# A Nanobody at a Tryptophan and Its Hydrophobic Neighbours

A tryptophan is the landmark of this site, offering a broad aromatic face on a strand near leucine and isoleucine side chains. It belongs to the target, a peptidase S24/S26A/S26B/S26C domain-containing protein from Erythrobacter. The binder is a nanobody (VHH).

Target sequence: MVGIRLAWVPAKSMSRILPGGSLALFMKKRAYVRGDILLVRHPEHGKIVRRLHVVGRKGRYSLEPLGQSEQRLRLGPIEPEWVRGAMVCRIL

Starting nanobody: QVQLQESGGGLVQAGGSLRLSCAASGSIKRILAMGWYRQAPGKEREFVAGIIGEVNRDYADSVKGRFTISRDNDTVYLQMNSLKPEDTAVYYCAAVSSVDEDGPDFSDYWGQGTQVTVSS

Co-folded model of the target and the binder:
Amino acid sequence: MVGIRLAWVPAKSMSRILPGGSLALFMKKRAYVRGDILLVRHPEHGKIVRRLHVVGRKGRYSLEPLGQSEQRLRLGPIEPEWVRGAMVCRIL
Amino acid sequence: QVQLQESGGGLVQAGGSLRLSCAASGSIKRILAMGWYRQAPGKEREFVAGIIGEVNRDYADSVKGRFTISRDNDTVYLQMNSLKPEDTAVYYCAAVSSVDEDGPDFSDYWGQGTQVTVSS
Repeated sequence: MVGIRLAWVPAKSMSRILPGGSLALFMKKRAYVRGDILLVRHPEHGKIVRRLHVVGRKGRYSLEPLGQSEQRLRLGPIEPEWVRGAMVCRIL
Repeated sequence: QVQLQESGGGLVQAGGSLRLSCAASGSIKRILAMGWYRQAPGKEREFVAGIIGEVNRDYADSVKGRFTISRDNDTVYLQMNSLKPEDTAVYYCAAVSSVDEDGPDFSDYWGQGTQVTVSS
């Protein structure tokens, strides 16, 4: 199916729900909503997995960490073009 | 359905190398991804390396630059160089296949594990 992608979750995305090293399925959506777990290809930070917190008025995204053990990586606004999909399920 | 058989584990001195292999057999299925996990005594299983298709590789930070994953059809390999005592663990092969050609369902498979022991 078009818009479906498997990806390994980076170690820095550790949480009990989605441990680093998980293999998960992501799906492209027409509109992402608060709470979606997004796969992002960030130009500076590479592949990251984060939860959508806010969609700004200019259409850029603000993301938050998946779990409490994560630190405080400041990503800045996220461009929609960097988003590869929202998590559907964990496979591994 | 699908059985995974690991081989290539053993005892090696620090700085040495090992090559693990994992062959999938059984029912004809499309294997979408294969990978390696490891578990040391008293610790949780952790991701080591994975490959989606035949070219999309990913590695745990602790093994980048030392380990290389590769795949040939339904066999996955892990070349482990510059081994350290902290690499000592049981290494498990995992594979993911589609259940139906057109369906959204996936099946995961695990091998029995192969011991890697790195002595100082």

Every structure and effect on binding described here is computed, not measured. Numbering runs sequentially along each chain, without an antibody scheme.

Initially, binder residues Y37, F47, I52 and D58 gather around target W8, and D58 forms a salt bridge with target K47. Binder V96, F106, D108 and W110 together cover target L23, L25, I91 and L92. Each round alters the working design, the best nanobody so far.

## Round 1: Positions 50 and 96

Carrying G to Y at position 50 and V to L at position 96, the binder is predicted to interact far more weakly than the working design. Originally, G50 in CDR2 grazes target W8, while V96 in CDR3 rests against target L23, I91 and L92. The variant has no reliable placement. Both replacements add bulk, so either might crowd the interface.

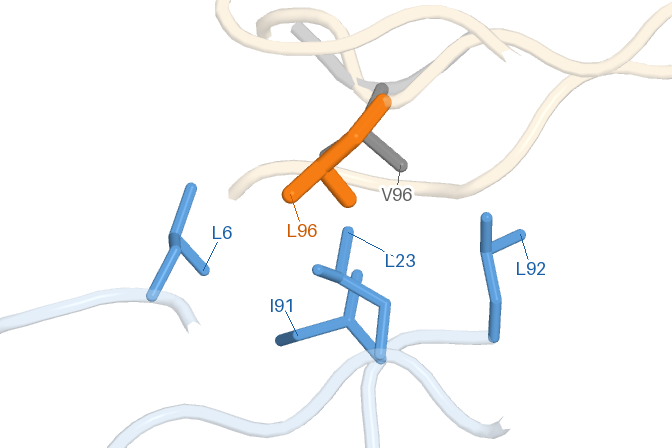
V to L at position 96, overlaid on the earlier pose near target L6, L23, I91 and L92, with the old side chain gray, the new orange and target residues blue. Throughout, dashed lines are the polar contacts of just the one model drawn; the text follows the consensus of the predictions, so the two can differ.

## Round 2: Positions 50 and 52

In simulations, the variant with G to P at position 50 and I to R at position 52 is predicted to bind far less favorably than the working design. Binder I52 ordinarily lies against target L6 and W8, but the new arrangement is uncertain. Arginine may bring unwelcome charge to this nonpolar contact, or proline may distort the CDR2 backbone.

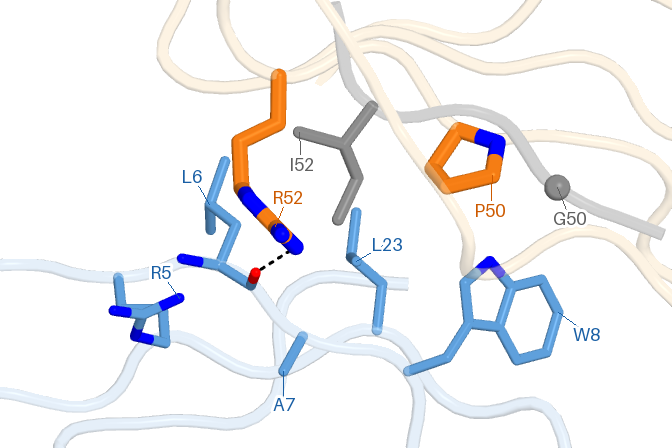
G to P at position 50 and I to R at position 52, with target L6, W8 and L23.

## Round 3: Positions 51 and 96

By prediction, I to V at position 51 with V to I at position 96 appears to compromise binding. Either residue at 51 only brushes target W8. Binder I96 keeps valine's partners, and framework Y37 gains contact with target L92, so the contacts do not explain the decline.

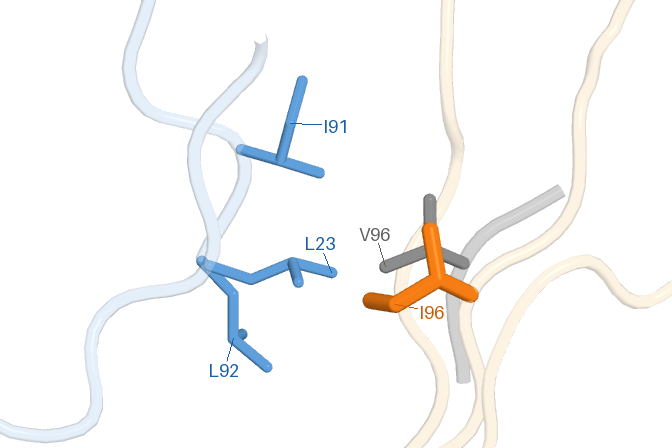
V to I at position 96, with target L23, I91 and L92.

## Round 4: Positions 51 and 52

With I to V at position 51 and I to L at position 52, the binder forms a weaker predicted interaction than the working design. Its V51 still skims target W8, and L52 still meets target L6 and W8. Side-chain shape may matter, although V51, shared with the previous round, could account for both losses.

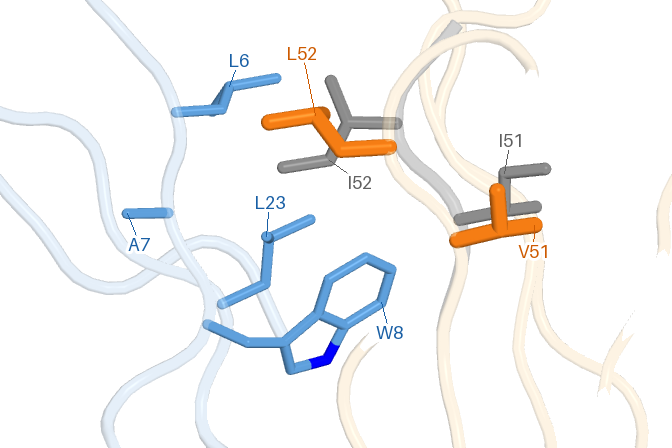
I to V at position 51 and I to L at position 52, with target L6, W8 and L23.

## Round 5: Positions 50 and 58

In the modelled complex, G to N at position 50 with D to F at position 58 makes binding far less favorable. No dependable pose emerges. Phenylalanine cannot reproduce the salt bridge from binder D58 to target K47, and asparagine needs more room than glycine beside target W8, but their effects cannot be separated.

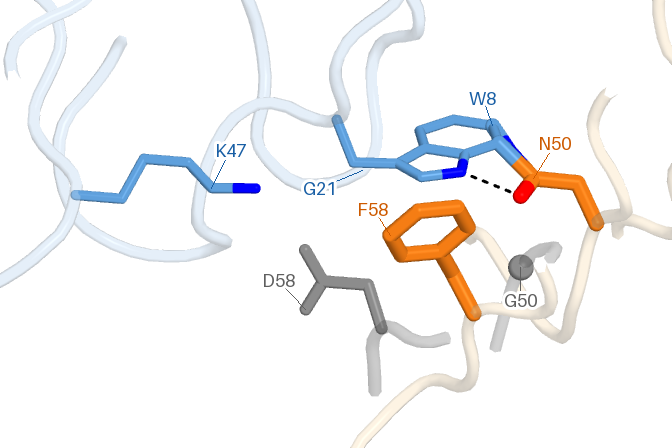
G to N at position 50 and D to F at position 58, with target W8, G21 and K47.

## Round 6: Positions 52 and 106

Together, I to V at position 52 and F to E at position 106 appear to compromise predicted binding severely. In the working design, F106 of CDR3 covers target L25 and I91; the variant's contacts are unresolved. A carboxylate probably suits that oily surface poorly, while the shorter valine may loosen packing against target L6 and W8.

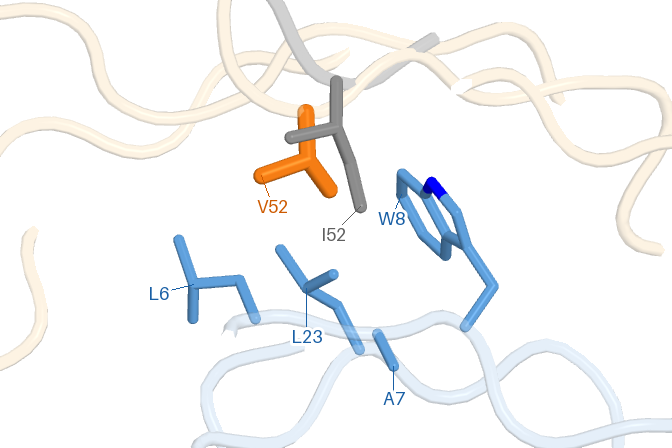
I to V at position 52, with target L6, A7, W8 and L23.

## Round 7: Position 58

Carrying D to S at position 58, the binder roughly matches the working design in predicted strength. Serine stays against target W8 but gives up the salt bridge to target K47, suggesting that this charge pair contributes little overall. The working design keeps aspartate.

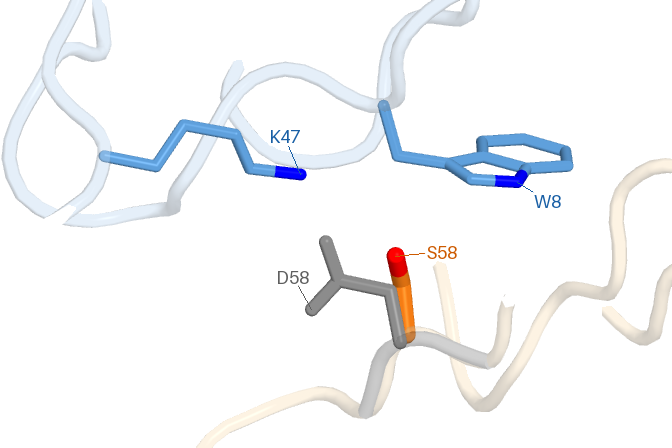
D to S at position 58, with target W8 and K47.

## Round 8: Positions 50 and 106

In simulations, the variant with G to Y at position 50 and F to W at position 106 is predicted to bind far less favorably than the working design. It cannot be placed with confidence. Tyrosine may crowd target W8, or the larger indole may fit poorly where phenylalanine meets target L25 and I91.

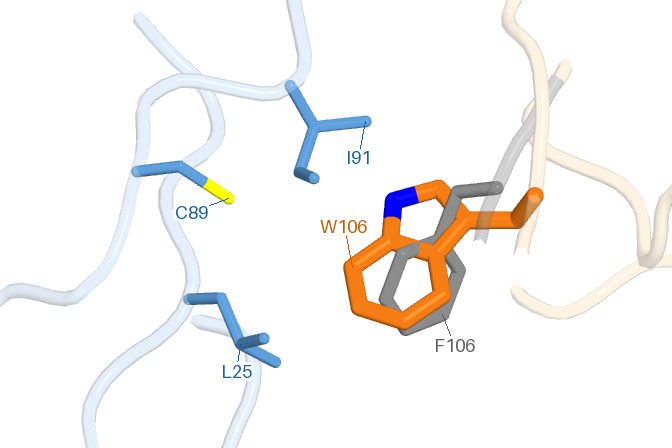
F to W at position 106, overlaid on the earlier pose, with target L25, C89 and I91.

## Round 9: Position 58

As computed, D to I at position 58 appears to weaken binding greatly. Aspartate's contacts with target W8 and K47 give way to an uncertain pose. Since serine is tolerated, the missing salt bridge is an unlikely explanation by itself. More plausibly, a bulky nonpolar side chain is ill suited beside the lysine.

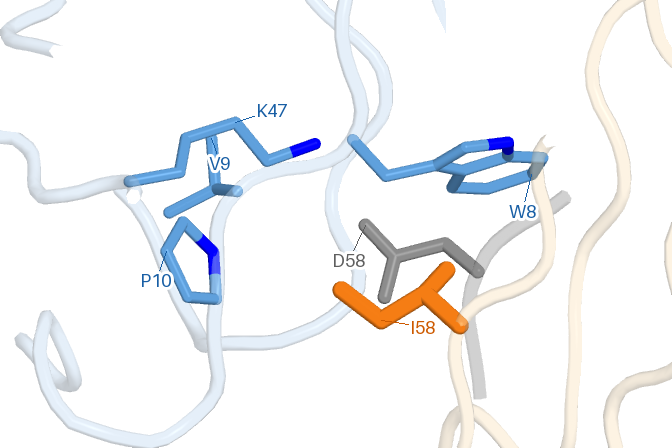
D to I at position 58, with target W8, V9, P10 and K47.

## Round 10: Position 50

With G to L at position 50, the binder's predicted interaction is far weaker than the working design's. Glycine touches target W8 lightly, whereas the leucine variant finds no trustworthy arrangement. This single replacement suggests that glycine leaves room for the target's indole, consistent with the losses in variants bearing tyrosine, proline or asparagine here.

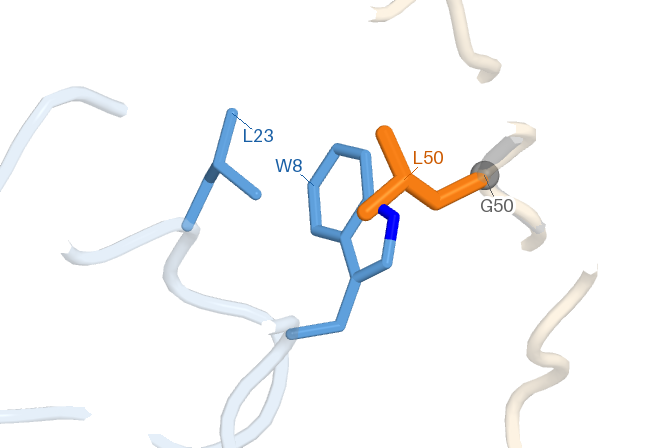
G to L at position 50, overlaid on the earlier pose, with target W8 and L23.

## Round 11: Positions 33 and 108

Modelled with the target, the variant with A to S at position 33 and D to F at position 108 is expected to bind far less favorably. Beforehand, A33 in CDR1 just reaches target L23, and D108 in CDR3 leans on target L92; afterwards, the pose is unclear. Either a hydroxyl near a leucine or the added ring could be responsible.

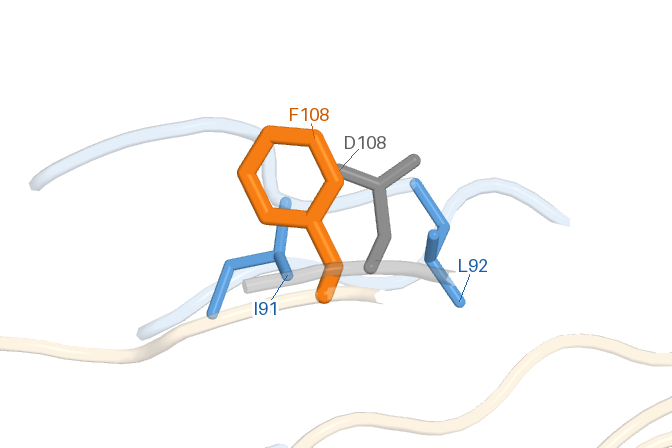
D to F at position 108, with target I91 and L92.

## Round 12: Position 96

By prediction, V to A at position 96 appears to compromise binding heavily. No convincing complex forms. Alanine lacks the branches that valine sets against target L23, I91 and L92, so it probably leaves this hydrophobic cluster underfilled.

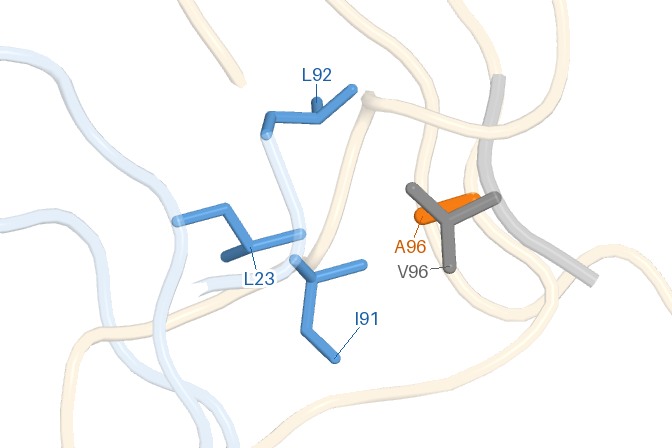
V to A at position 96, overlaid on the earlier pose, with target L23, I91 and L92.

## Round 13: Positions 102 and 105

Carrying D to N at position 102 and D to T at position 105, the binder forms a stronger predicted interaction than the working design. Neither CDR3 position touches the target consistently, before or after, so contacts offer no explanation. Removing negative charge while retaining polarity might alter the loop's preferred shape. Both replacements enter the working design.

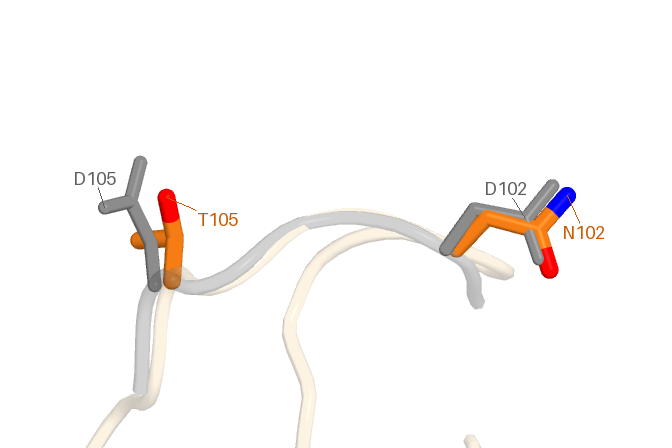
D to N at position 102 and D to T at position 105, with no target residue near enough to draw.

## Round 14: Position 108

In simulations, the variant with D to G at position 108 is predicted to bind more favorably than the updated working design. Aspartate presses against target L92, whereas glycine only brushes target I91 and L92. Less contact may help because it spares a charged group a nonpolar setting. The earlier phenylalanine variant also removes that charge, so small size may matter too. Glycine is carried forward.

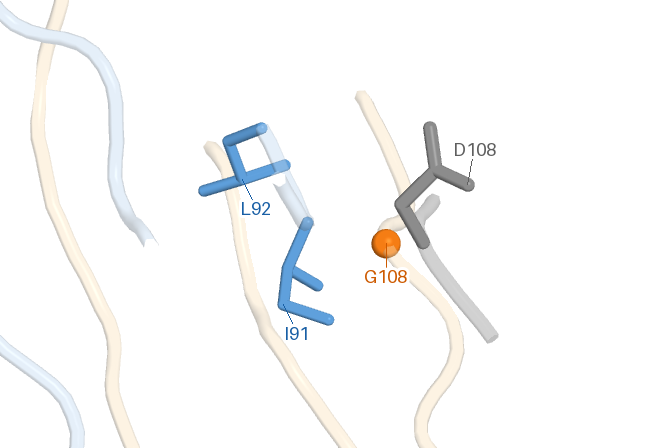
D to G at position 108, with target I91 and L92.

## Round 15: Position 96

As computed, V to H at position 96 appears to impair binding sharply. Valine's fit against target L23, I91 and L92 yields to an unreliable pose. The imidazole is probably too large and polar for this aliphatic cluster.

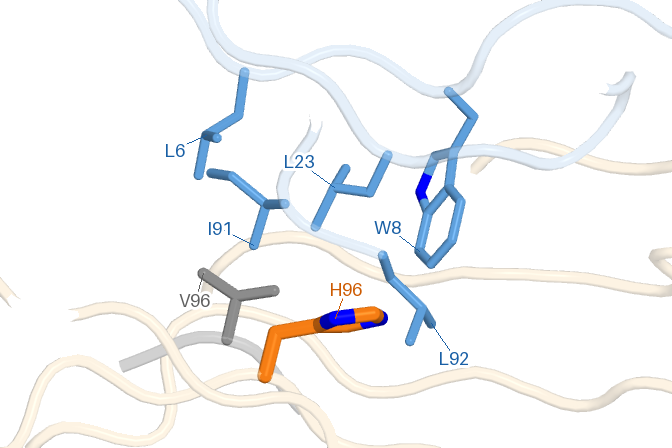
V to H at position 96, with target L6, W8, L23, I91 and L92.

## Round 16: Position 101

With E to K at position 101, the binder's predicted interaction is about equal to the working design's. Neither side chain makes lasting contact with the target, which may explain why this CDR3 position tolerates charge reversal. Glutamate stays.

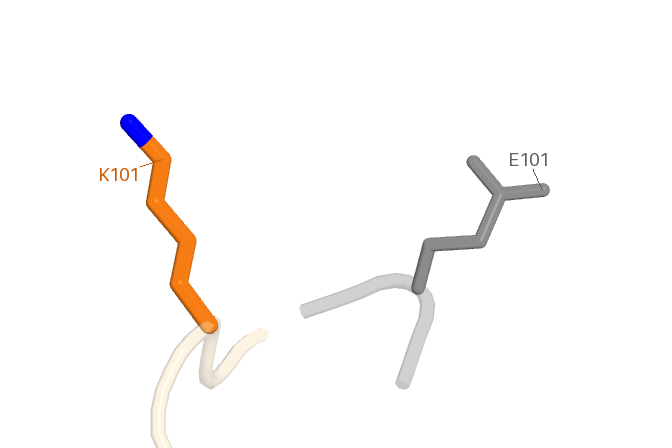
E to K at position 101, with the old binder overlaid on the new pose and no target residue near enough to draw.

## Round 17: Position 100

In the modelled complex, the variant with D to I at position 100 binds about as favorably as the working design. Neither residue steadily engages the target, and removing negative charge from CDR3 evidently does not help everywhere. The replacement is not kept.

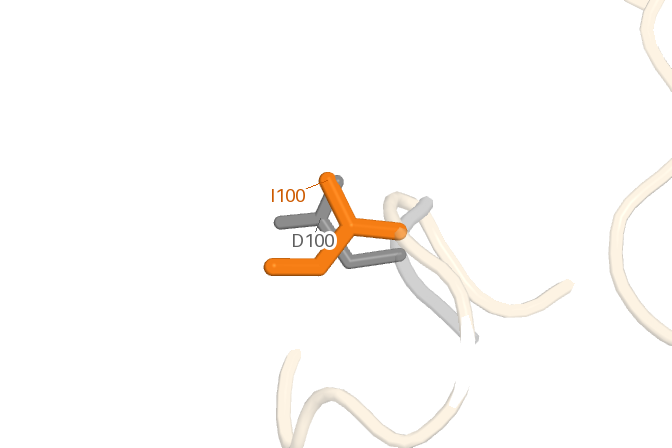
D to I at position 100, with no target residue within drawing range.

## Round 18: Positions 96 and 104

Together, V to E at position 96 and P to Y at position 104 appear to compromise predicted binding greatly. Binder E96 still meets target L23 and I91 but loses L92, while Y104 gives up proline's contact with target M1. Either loss could matter, as could placing a carboxylate among hydrocarbons. The working design is unchanged.

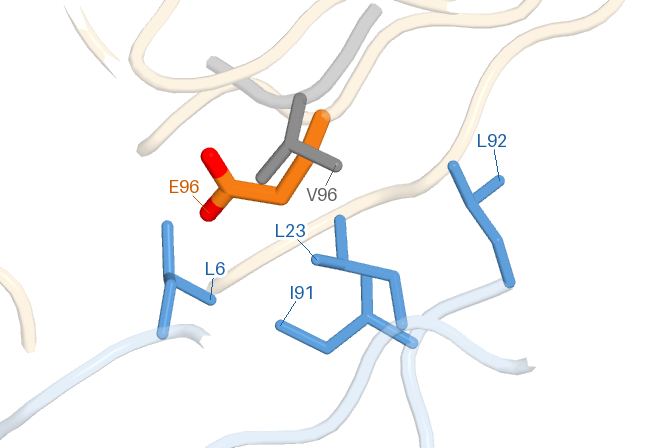
V to E at position 96, with target L6, L23, I91 and L92.

## The resulting design

The best design carries D to N at position 102, D to T at position 105 and D to G at position 108. It is predicted to bind far better than the start, with moderate confidence in its modelled interface.

Final sequence: QVQLQESGGGLVQAGGSLRLSCAASGSIKRILAMGWYRQAPGKEREFVAGIIGEVNRDYADSVKGRFTISRDNDTVYLQMNSLKPEDTAVYYCAAVSSVDENGPTFSGYWGQGTQVTVSS

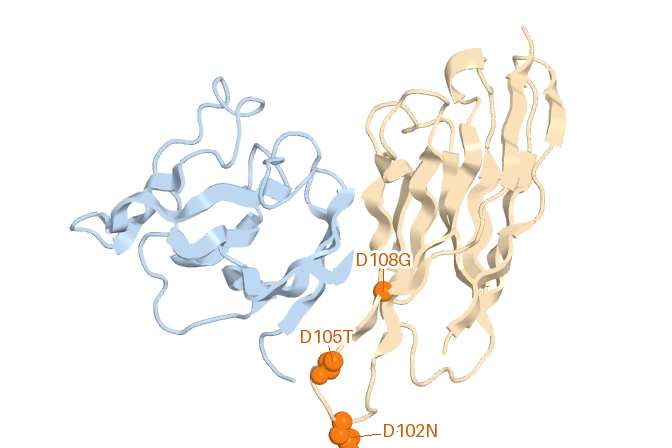
The whole final complex, with the target pale blue, the binder pale orange and side chains that differ from the start as orange spheres.

## What the target asks of a binder

The predictions favor a nonpolar surround for target W8 that leaves the ring room. Binder F47 and I52 lie against it, Y37 hydrogen-bonds to it and to the backbone of target G21, and glycine is preferred at position 50. At position 58, small polar aspartate and serine both serve, making the salt bridge apparently optional, while isoleucine is disfavored.

Across the aliphatic surface, binder L32 and I52 cover target L6, F106 meets target L25, P104 meets target M1, and A94 and W110 contact target L92. At binder position 96, against target L23, I91 and L92, medium-sized nonpolar valine fares best, although only alanine and histidine are tested there alone.

Elsewhere in CDR3, the predictions favor glycine at 108 and the neutral polar pair N102 and T105. They discourage added bulk at position 50, and shrinking, enlarging or charging the side chain at position 96.